# Fitting an antibody to a helical surface of TraM

The site considered here, on the relaxosome protein TraM from the Klebsiella/Raoultella group, posed a problem of mixed chemistry. Its helices presented leucines, alanines and aromatic rings alongside both acidic and basic side chains. Covering nonpolar atoms is generally favorable, but covering a charge strips away its water, a cost that usually needs repaying with a hydrogen bond or an opposite charge.

The target sequence was: MSKLEILTLKKAKSRTLQLSTLLMVISQNSVQEHERQSLVELAYDISCELASFMLEQEFPEVGHA

The starting binder was an antibody Fv, with heavy (VH) and light (VL) variable domains: VH: EVQLVQSGAEVKKPGASVKVSCKASGYNFLAYMIHWVRQAPGQGLEWIGYIFPAFGTATYRRKFQGRVTMTADTSTSTVYMELSSLRSEDTAVYYCARGLLGLLHWALDYWGQGTLVTVSS VL: DVQVTQSPSSLSASVGDRVTITCRSSQSVPYYFGKYYLSWYLHKPGKAPQLLIYEASNRASGVPDRFSGSGSGTDFTLTISSLQPEDFATYYCQQKENQTVTFGQGTKVEIK

The predicted pose of the binder on its target:
């Protein structure tokens, strides 16, 4: 449980940093509109992954010994 | 154990709507996406869309946009897929399926038993 | 739109045979964080589909060692090293495309 929780938090940290970088790239004027759309869709996927990880973590402290 | 149990078979006329339920158990319902996939007679699998139950947000394949609505009831751990303006081409077995956690949610590890929807005049 | 084509569309084989099914995408399969987002499923009439392989090469929980996946880019392969009686089914590859999923047309593996 604690090794899995640490791995999940480490992955969530990595994804947060990746999402920040991706949003920085999306904001650049040099990015074409079709490229921006694809990058936004990847950013959405990463944000959903973060939400899923946090929802899964929410129960280990309350519902598990 | 993870289980997805779907509502029973439906027979509908063209132009009607159908709402299929998928009751989840054995896992954290809020954290995992639920996808819907159908198979028409003699055809392969066709993806319809998915819902994130915690937020009730859904994404649909363009072909179904405007005709499909996915919802979740967190109090009963149940997702619903409603398909409107039915045509004979919508005759199929409809499956709900759970995605793996996170970015892997596009891989569908547990499936409901399927719901036959028949559209006939 | 991405087109996903399996080869062959059907095949006849005997128990114990090595079976190879290929999946070809019209565009590179998404590759994020070192993994391809491509999966393989087994489907028998009257039963729900079963996940066999995810991330191109990882076996799902409870899937026997005789199933293996490989490939990169646009070309992926499912191999069954020694076909068993329960393996006669239709096999589907599946890829992510942005916010959608596309299945191949299926490969039917029949008893000879």
């Amino acid at each position: 449980m604690s090794k899995l929780e640490i791995l999940t938090l480490k992955k969530a940290k990595s994804r947060t940093l990746q999402l920040s970088t991706l949003l920085m790239v999306i904001s650049q004027n040099s990015v074409q509109e079709h490229e921006r759309q694809s990058l936004v869709e990847l950013a959405y996927d990463i944000s959903c992954e973060l939400a899923s990880f946090m929802l899964e973590q929410e129960f280990p402290e309350v519902g598990h010994a | 154990e993870v289980q997805l149990v779907q509502s029973g078979a439906e027979v509908k006329k063209p132009g009607a709507s159908v709402k299929v339920s998928c009751k989840a158990s054995g896992y954290n319902f809020l954290a995992y996406m639920i996808h819907w996939v159908r198979q028409a007679p003699g055809q392969g699998l066709e993806w319809i869309g998915y819902i994130f139950p915690a937020f009730g947000t859904a994404t649909y394949r363009r072909k179904f946009q405007g005709r499909v609505t996915m919802t979740a009831d967190t109090s009963t751990s149940t997702v619903y897929m409603e398909l409107s303006s039915l045509r004979s081409e919508d005759t199929a077995v409809y499956y709900c399926a759970r995605g793996l956690l996170g970015l892997l949610h596009w891989a569908l590890d547990y499936w409901g038993q399927g719901t036959l929807v028949t559209v006939s005049s | 739109d991405v087109q996903v084509t399996q080869s062959p569309s059907s095949l006849s084989a005997s128990v114990g045979d090595r079976v190879t099914i290929t999946c070809r995408s019209s565009q590179s399969v998404p590759y994020y964080f070192g993994k391809y987002y491509l999966s393989w499923y087994l489907h028998k009439p009257g039963k729900a589909p079963q996940l066999l392989i995810y991330e191109a090469s990882n076996r799902a929980s409870g899937v026997p060692d005789r199933f293996s996946g490989s490939g990169s880019g646009t070309d992926f392969t499912l191999t069954i090293s020694s076909l068993q009686p329960e393996d006669f089914a239709t096999y589907y590859c599946q890829q992510k495309e942005n916010q959608t999923v596309t299945f191949g047309q299926g490969t039917k593996v029949e008893i000879k």

All structures and binding outcomes below were computed, and none was measured. Numbering is sequential along each chain and follows no antibody scheme. Binder residues are marked VH or VL, and all others belong to TraM. A script chose the mutations and applied them to the best design so far, called the parent. The starting design had no reliably modelled position on TraM, so its contacts were unknown.

## Variant 1: VH asparagine 28 to valine, VH phenylalanine 52 to glutamate, VL phenylalanine 33 to serine

These mutations removed an amide from CDR-H1 and aromatic rings from CDR-H2 and CDR-L1, three of the antigen-binding loops. The variant was predicted to bind worse and was dropped. It had no dependable pose either, so no contact explained the loss.

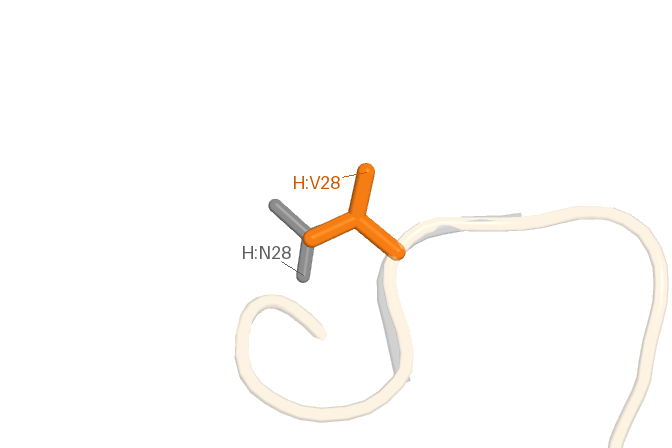
VH asparagine 28 to valine, with the old side chain gray and the new one orange; TraM residues, blue in the close-ups, were too distant to draw here. The close-ups each come from a single predicted structure, whose polar contacts are dashed; some don't hold up in repeat predictions, and the text doesn't count them.

## Variant 2: VH methionine 33 to isoleucine, VH phenylalanine 52 to leucine, VL tyrosine 32 to methionine

CDR-H1 received a branched side chain, while CDR-H2 and CDR-L1 each exchanged a ring for a nonaromatic hydrophobic group. Predicted affinity decreased, and the parent stayed. The pose remained uncertain, and no single mutation could be blamed.

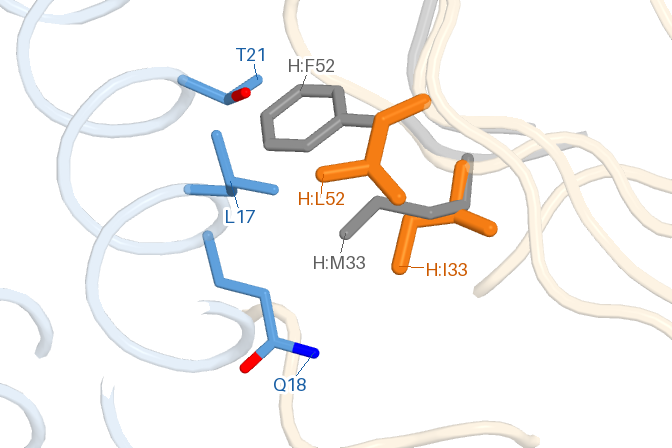
VH phenylalanine 52 to leucine and VH methionine 33 to isoleucine, overlaid near TraM Leu17, Gln18 and Thr21.

## Variant 3: VH alanine 31 to glutamine, VL phenylalanine 33 to tyrosine, VL glutamine 99 to arginine

This set added hydrogen-bonding groups to CDR-H1 and CDR-L1 and a positive charge to CDR-L3. Predicted binding was about the same, and the parent was kept.

The variant could nevertheless be placed on TraM. VH Gln31 lay against Ser52 and Glu56 and hydrogen-bonded to both, VL Tyr33 rested on Gln18, and VL Arg99 met Glu41, bonding to it through the backbone. Plausible contacts alone did not amount to a predicted gain.

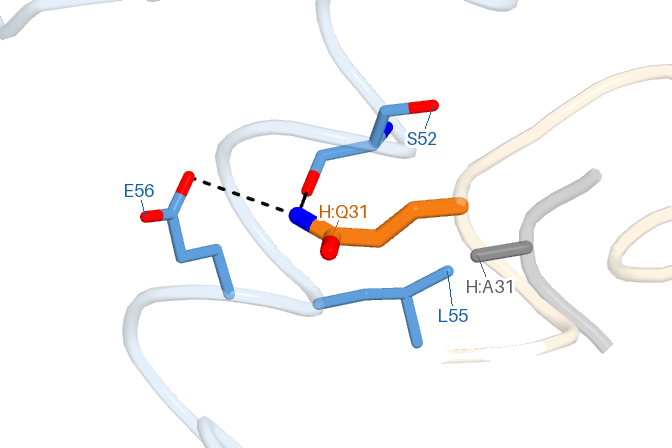
VH alanine 31 to glutamine, beside TraM Ser52, Leu55 and Glu56.

## Variant 4: VH leucine 103 to proline

VH Leu103, in CDR-H3, gave way to a residue that restricts the backbone and lacks an amide hydrogen. The calculation disfavored the variant, and it was set aside. Without a trustworthy pose for either design, the cause stayed open.

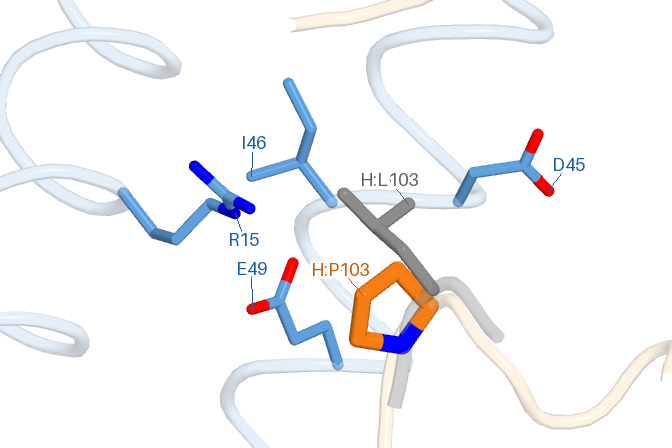
VH leucine 103 to proline, with TraM Arg15, Asp45, Ile46 and Glu49.

## Variant 5: VL phenylalanine 33 to histidine

A smaller, more polar ring replaced VL Phe33 in CDR-L1. The result was a predicted loss, so phenylalanine remained. The modelled placement was too uncertain to supply a reason.

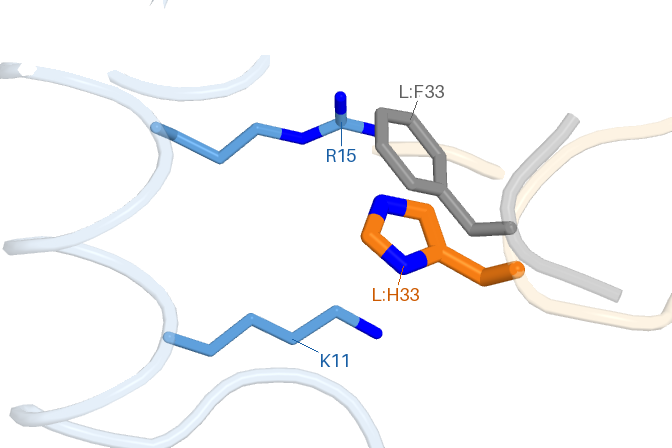
VL phenylalanine 33 to histidine, overlaid near TraM Lys11 and Arg15.

## Variant 6: VH alanine 31 to leucine, VH threonine 57 to tyrosine, VL phenylalanine 33 to leucine

Side chains grew in CDR-H1 and CDR-H2, and CDR-L1 gave up a ring. This combination was inferior by the score and was discarded. No settled pose emerged to explain it.

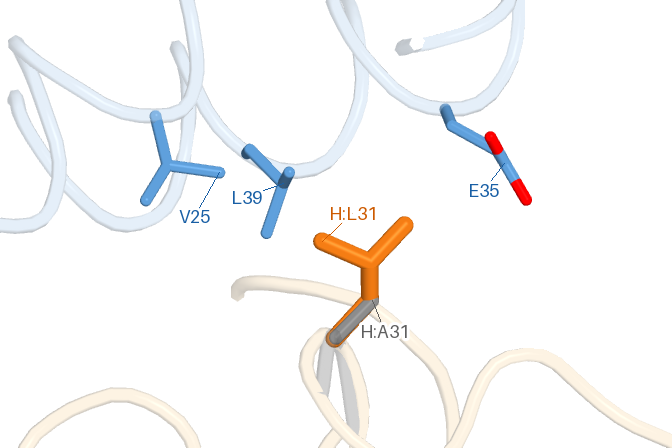
VH alanine 31 to leucine, overlaid near TraM Val25, Glu35 and Leu39.

## Variant 7: VH leucine 30 to phenylalanine, VL phenylalanine 33 to glycine, VL asparagine 98 to arginine

Here CDR-H1 acquired a ring, CDR-L1 a flexible glycine and CDR-L3 a positive charge. Predicted affinity fell, leaving the parent in place. Contacts again could not be assigned.

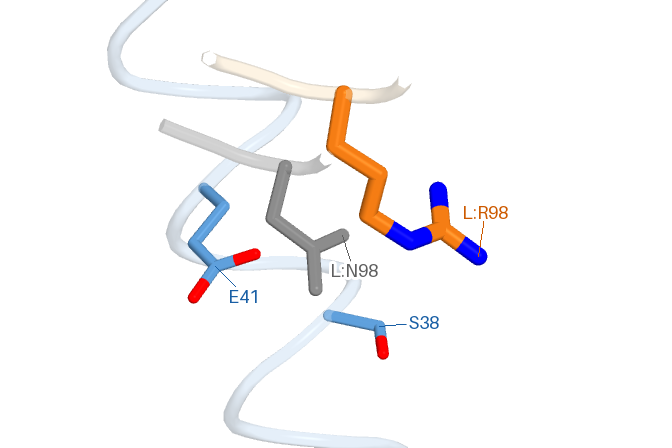
VL asparagine 98 to arginine, with TraM Ser38 and Glu41.

## Variant 8: VH asparagine 28 to methionine, VH alanine 31 to leucine, VH leucine 103 to tyrosine

The first two mutations made CDR-H1 more hydrophobic, and the third put a phenol ring in CDR-H3. Together they were predicted to bind worse than the parent and were not kept. The pose was too doubtful to interpret.

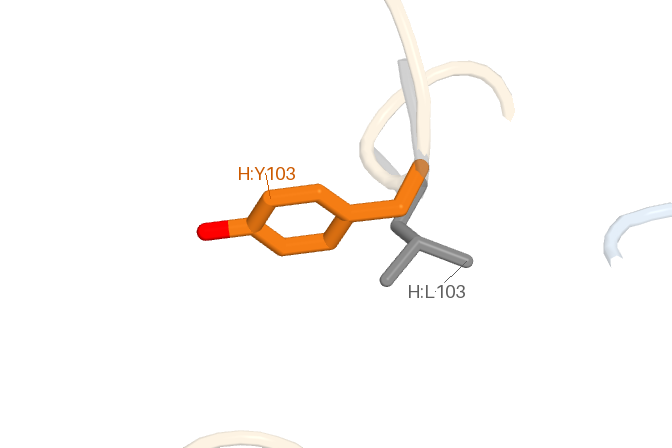
VH leucine 103 to tyrosine, overlaid with no TraM residue near enough to draw.

## Variant 9: VH phenylalanine 55 to leucine

VH Phe55, in CDR-H2, was exchanged for a smaller hydrophobic residue. Predicted affinity held about level, and the parent was retained. VH Leu55 made no consistent contact with TraM.

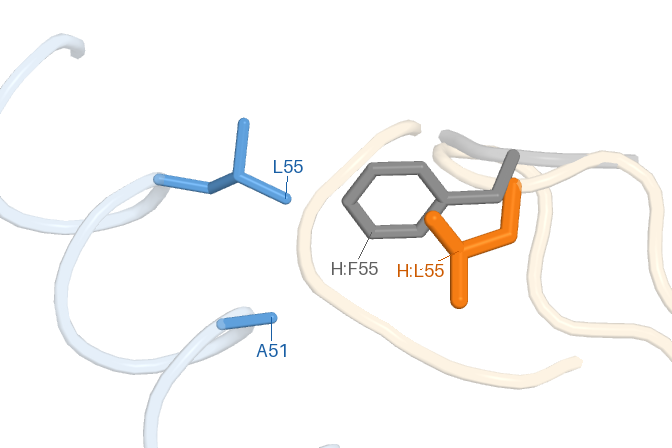
VH phenylalanine 55 to leucine, with TraM Ala51 and Leu55.

## Variant 10: VH glycine 102 to arginine

A long, positively charged side chain entered CDR-H3 where there had been none. The calculation showed no clear preference, so glycine stayed. The variant had no reliable pose in which to judge the arginine's fit.

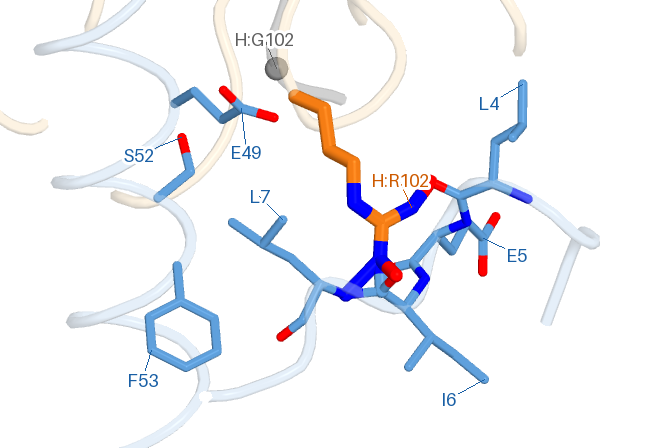
VH glycine 102 to arginine, among TraM residues including Leu4, Leu7, Glu49 and Ser52.

## Variant 11: VH leucine 101 to glutamate

The neighboring CDR-H3 position went from hydrophobic to negatively charged. Predicted binding was essentially unchanged, and the mutation was not adopted. With neither design firmly placed, this said little about what the position would tolerate in a formed interface.

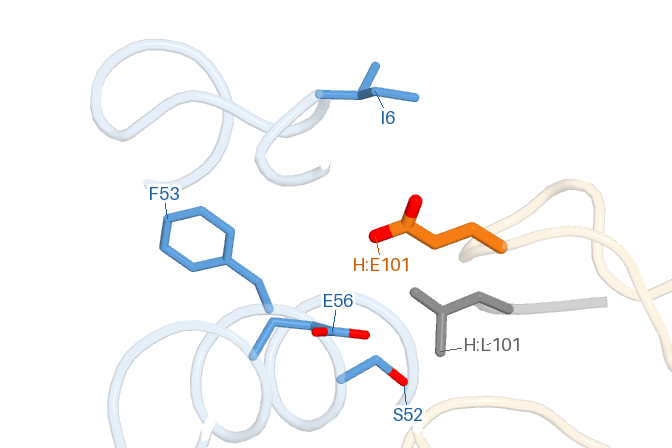
VH leucine 101 to glutamate, with TraM Ile6, Ser52, Phe53 and Glu56.

## Variant 12: VH methionine 33 to phenylalanine

The flexible VH Met33 of CDR-H1 was replaced by a rigid aromatic residue. This variant was predicted to bind better and became the parent.

It had a defined pose, with VH Phe33 lying against Cys48. As the only mutation, it earned the credit, perhaps because a flat ring covered this small side chain better than methionine could. Isoleucine had been tried here in variant 2, but its companion mutations prevented a clean comparison.

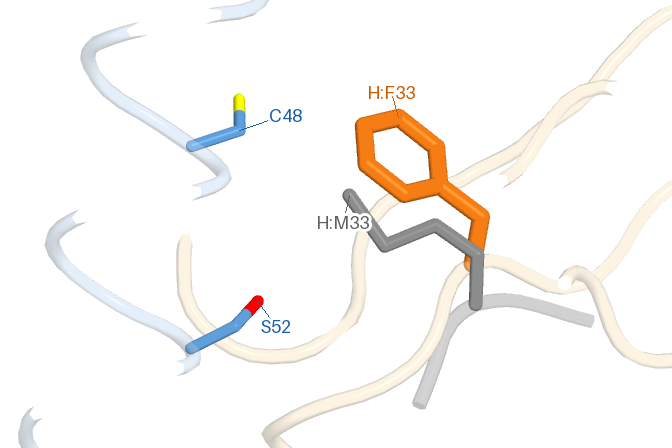
VH methionine 33 to phenylalanine, beside TraM Cys48 and Ser52.

## Variant 13: VH leucine 103 to proline, VH leucine 108 to phenylalanine, VL lysine 35 to tyrosine

In the parent's CDR-H3, VH Leu103 touched Arg15, Asp45, Ile46 and Glu49, and its backbone hydrogen-bonded to Glu49. Neither VH Leu108, in the same loop, nor VL Lys35, in CDR-L1, had a regular partner on TraM. The mutations brought a large predicted gain, and all three were carried forward.

The binder shifted on the target. VH Pro103 sat against Lys11, Ala12, Arg15 and Glu49, without the former backbone bond, and VL Tyr35 covered Leu7 and Lys11. VH Phe108 had no lasting target contact. Elsewhere, VH Tyr32 gained packing and a hydrogen bond with Glu56, and VH Phe33 reached Glu49. Packing was lost between VH Leu30 and Leu55, VH Ala31 and Ser52, and VL Tyr32 and Leu42.

Tyrosine plausibly suited the surroundings of Lys11 better than another positive charge, and proline may have stiffened the loop. Yet proline alone had been disfavored in variant 4, so any benefit from it presumably depended on VH Phe33 or the accompanying mutations. None of the three could be credited separately.

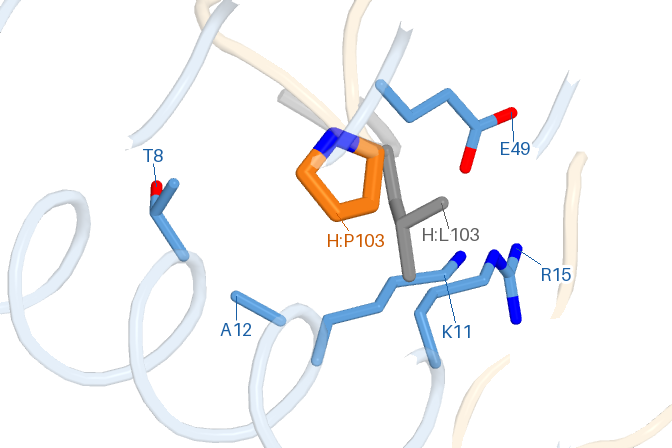
VH leucine 103 to proline, overlaid near TraM Thr8, Lys11, Ala12, Arg15 and Glu49.

## Variant 14: VH phenylalanine 52 to serine

The ring of VH Phe52, in CDR-H2, lay across Cys48, Ala51 and Ser52. With serine there, predicted affinity decreased sharply, and the parent was kept.

The variant could no longer be placed with confidence. Those small target residues probably formed a shallow patch that a broad ring could cover and serine could not. Variants 1 and 2, which removed this ring among other mutations, had also been disfavored.

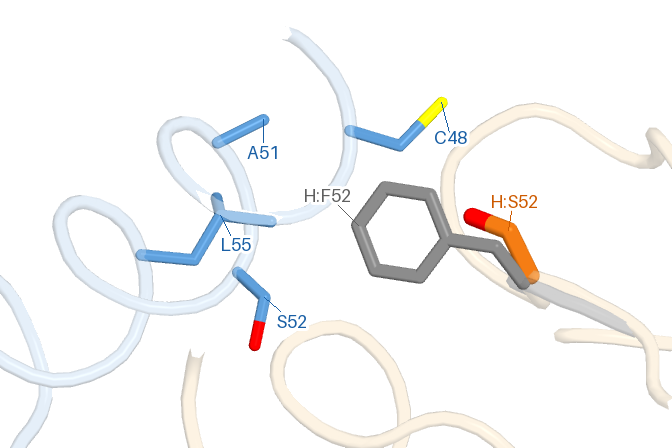
VH phenylalanine 52 to serine, overlaid near TraM Cys48, Ala51, Ser52 and Leu55.

## Variant 15: VH tyrosine 27 to phenylalanine, VH tyrosine 32 to phenylalanine, VH glycine 102 to glutamine

In CDR-H1, VH Tyr27 grazed His64, while VH Tyr32 leaned on Glu56 and hydrogen-bonded to it. In CDR-H3, the backbone of VH Gly102 bonded to Ser52. The variant was strongly disfavored by the calculation and was dropped.

Both hydrogen bonds disappeared. VH Phe27 had no stable contact, VH Phe32 only brushed Glu56, and VH Gln102 scarcely reached Lys11 and Glu49. The pose moved, creating contacts such as VH Asn28 with Phe59 but taking VH Phe33 and VH Phe52 off Ser52. The missing hydroxyl at VH 32 or the added bulk at VH 102 may have been responsible. Arginine at VH 102 had been neutral in variant 10, though in a parent with no defined fit to disturb.

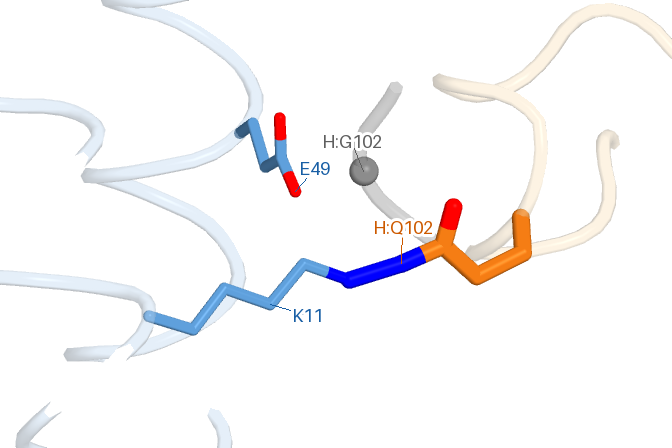
VH glycine 102 to glutamine, overlaid near TraM Lys11 and Glu49.

## Variant 16: VH tyrosine 50 to asparagine, VL phenylalanine 33 to serine, VL tyrosine 54 to methionine

VH Tyr50, in CDR-H2, lightly touched Asp45, and VL Phe33, in CDR-L1, skimmed Ser14 and Gln18. The framework residue VL Tyr54 rested on Leu4 and Leu7. By the score the variant roughly equalled the parent, which stayed.

VH Asn50 had no persistent contact, VL Ser33 bonded through its backbone to Gln18, and VL Met54 kept only Leu4. VL Lys96 came near the like-charged Arg15, VH Phe33 lost Glu49 and Ser52, and VL Asn58 lost its hydrogen bond to Lys3. Either these interactions mattered little or the new bond offset the costs.

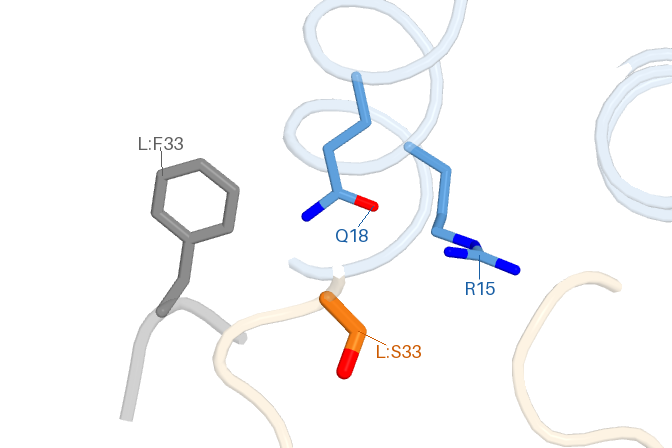
VL phenylalanine 33 to serine, overlaid near TraM Arg15 and Gln18.

## Variant 17: VH asparagine 28 to tryptophan, VH histidine 105 to asparagine, VL glutamine 99 to lysine

VH Asn28, in CDR-H1, made glancing contact with Leu55 and Glu56. VH His105, in CDR-H3, lay against Glu49, and VL Gln99, in CDR-L3, touched and hydrogen-bonded to Asp45. A large predicted loss followed, and the mutations were discarded.

No dependable pose remained, so the cause was uncertain. Tryptophan may have crowded the edge of the interface, or the other mutations may have spoiled the fit against Glu49 and Asp45. Offering lysine to an acidic neighbor did not ensure a predicted gain.

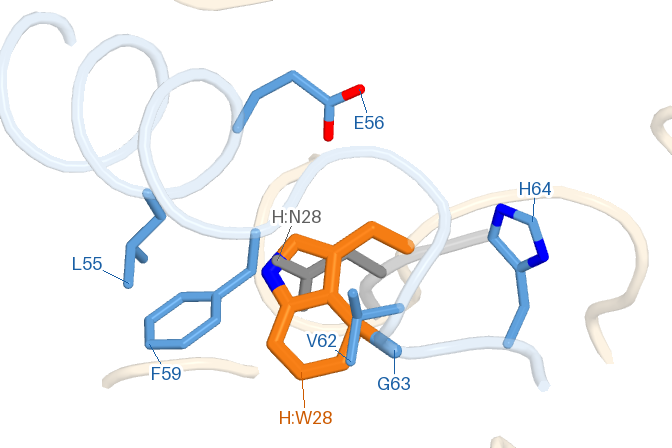
VH asparagine 28 to tryptophan, among TraM residues including Leu55, Glu56, Phe59 and His64.

## Variant 18: VH leucine 100 to isoleucine

VH Leu100, in CDR-H3, made a hydrophobic contact with Leu4. With its isomer substituted, the design was predicted to bind far worse, so leucine was retained.

VH Ile100 no longer held that contact. VH Leu101 also came off Ser52, and the bond from VL Asn58 to Lys3 vanished, although variant 16 had lost that bond without a net penalty. Isoleucine branches closer to the backbone, which likely altered both its reach and the shape of the loop.

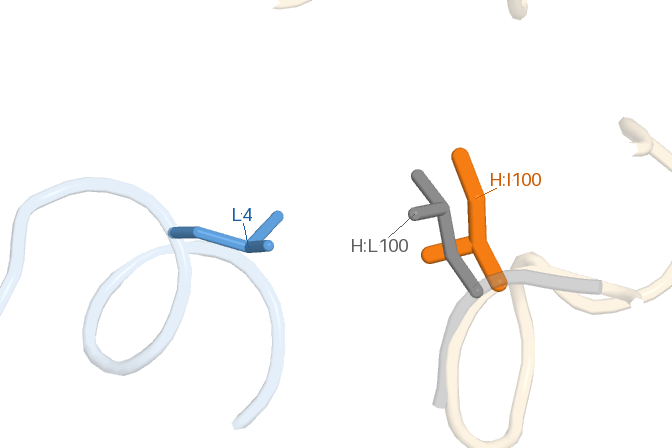
VH leucine 100 to isoleucine, beside TraM Leu4.

## The resulting design

The best design was variant 13: VH: EVQLVQSGAEVKKPGASVKVSCKASGYNFLAYFIHWVRQAPGQGLEWIGYIFPAFGTATYRRKFQGRVTMTADTSTSTVYMELSSLRSEDTAVYYCARGLLGPLHWAFDYWGQGTLVTVSS VL: DVQVTQSPSSLSASVGDRVTITCRSSQSVPYYFGYYYLSWYLHKPGKAPQLLIYEASNRASGVPDRFSGSGSGTDFTLTISSLQPEDFATYYCQQKENQTVTFGQGTKVEIK

It carried VH methionine 33 to phenylalanine, VH leucine 103 to proline, VH leucine 108 to phenylalanine and VL lysine 35 to tyrosine. It was predicted to bind far better than the start, and its interface was modelled with moderate confidence.

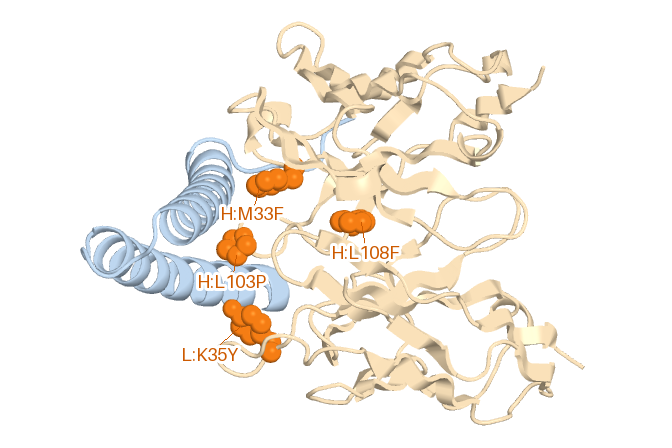
The whole complex, with TraM pale blue, the binder pale orange and the side chains that differ from the start as orange spheres.

## What TraM asked of a binder

The predictions favored aromatic rings over the small side chains of Cys48, Ala51 and Ser52. Single mutations supported phenylalanine at both VH 33 and VH 52. In the final model, VH Phe55 and VH Thr57 extended this patch to Tyr44.

They also favored a precisely shaped, hydrophobic CDR-H3, most clearly leucine at VH 100 against Leu4. VH Leu101 spanned Thr8, Ser52, Phe53 and Glu56, while VH Leu104 covered Leu7, Thr8 and Lys11. VH Pro103, VH Phe108 and VL Tyr35 were supported only as a group.

Polar target groups had matching partners in the model, although no variant isolated their value. VH Tyr32 bonded to Glu56, the backbones of VH Ala31 and VH Gly102 to Ser52, VL Gln99 to Asp45, and VL Tyr37 to Lys11 and Arg15. VL Glu55 formed a salt bridge with Lys11.

VH 50, VL 33 and VL 54 tolerated one joint substitution once the interface had formed. The predictions argued against shrinking VH Phe52, moving the branch of VH Leu100, or using combinations that disturbed the partners of Glu56, Ser52, Glu49 and Asp45. They favored side chains that matched the local shape as well as the chemistry, to the point of distinguishing leucine from isoleucine.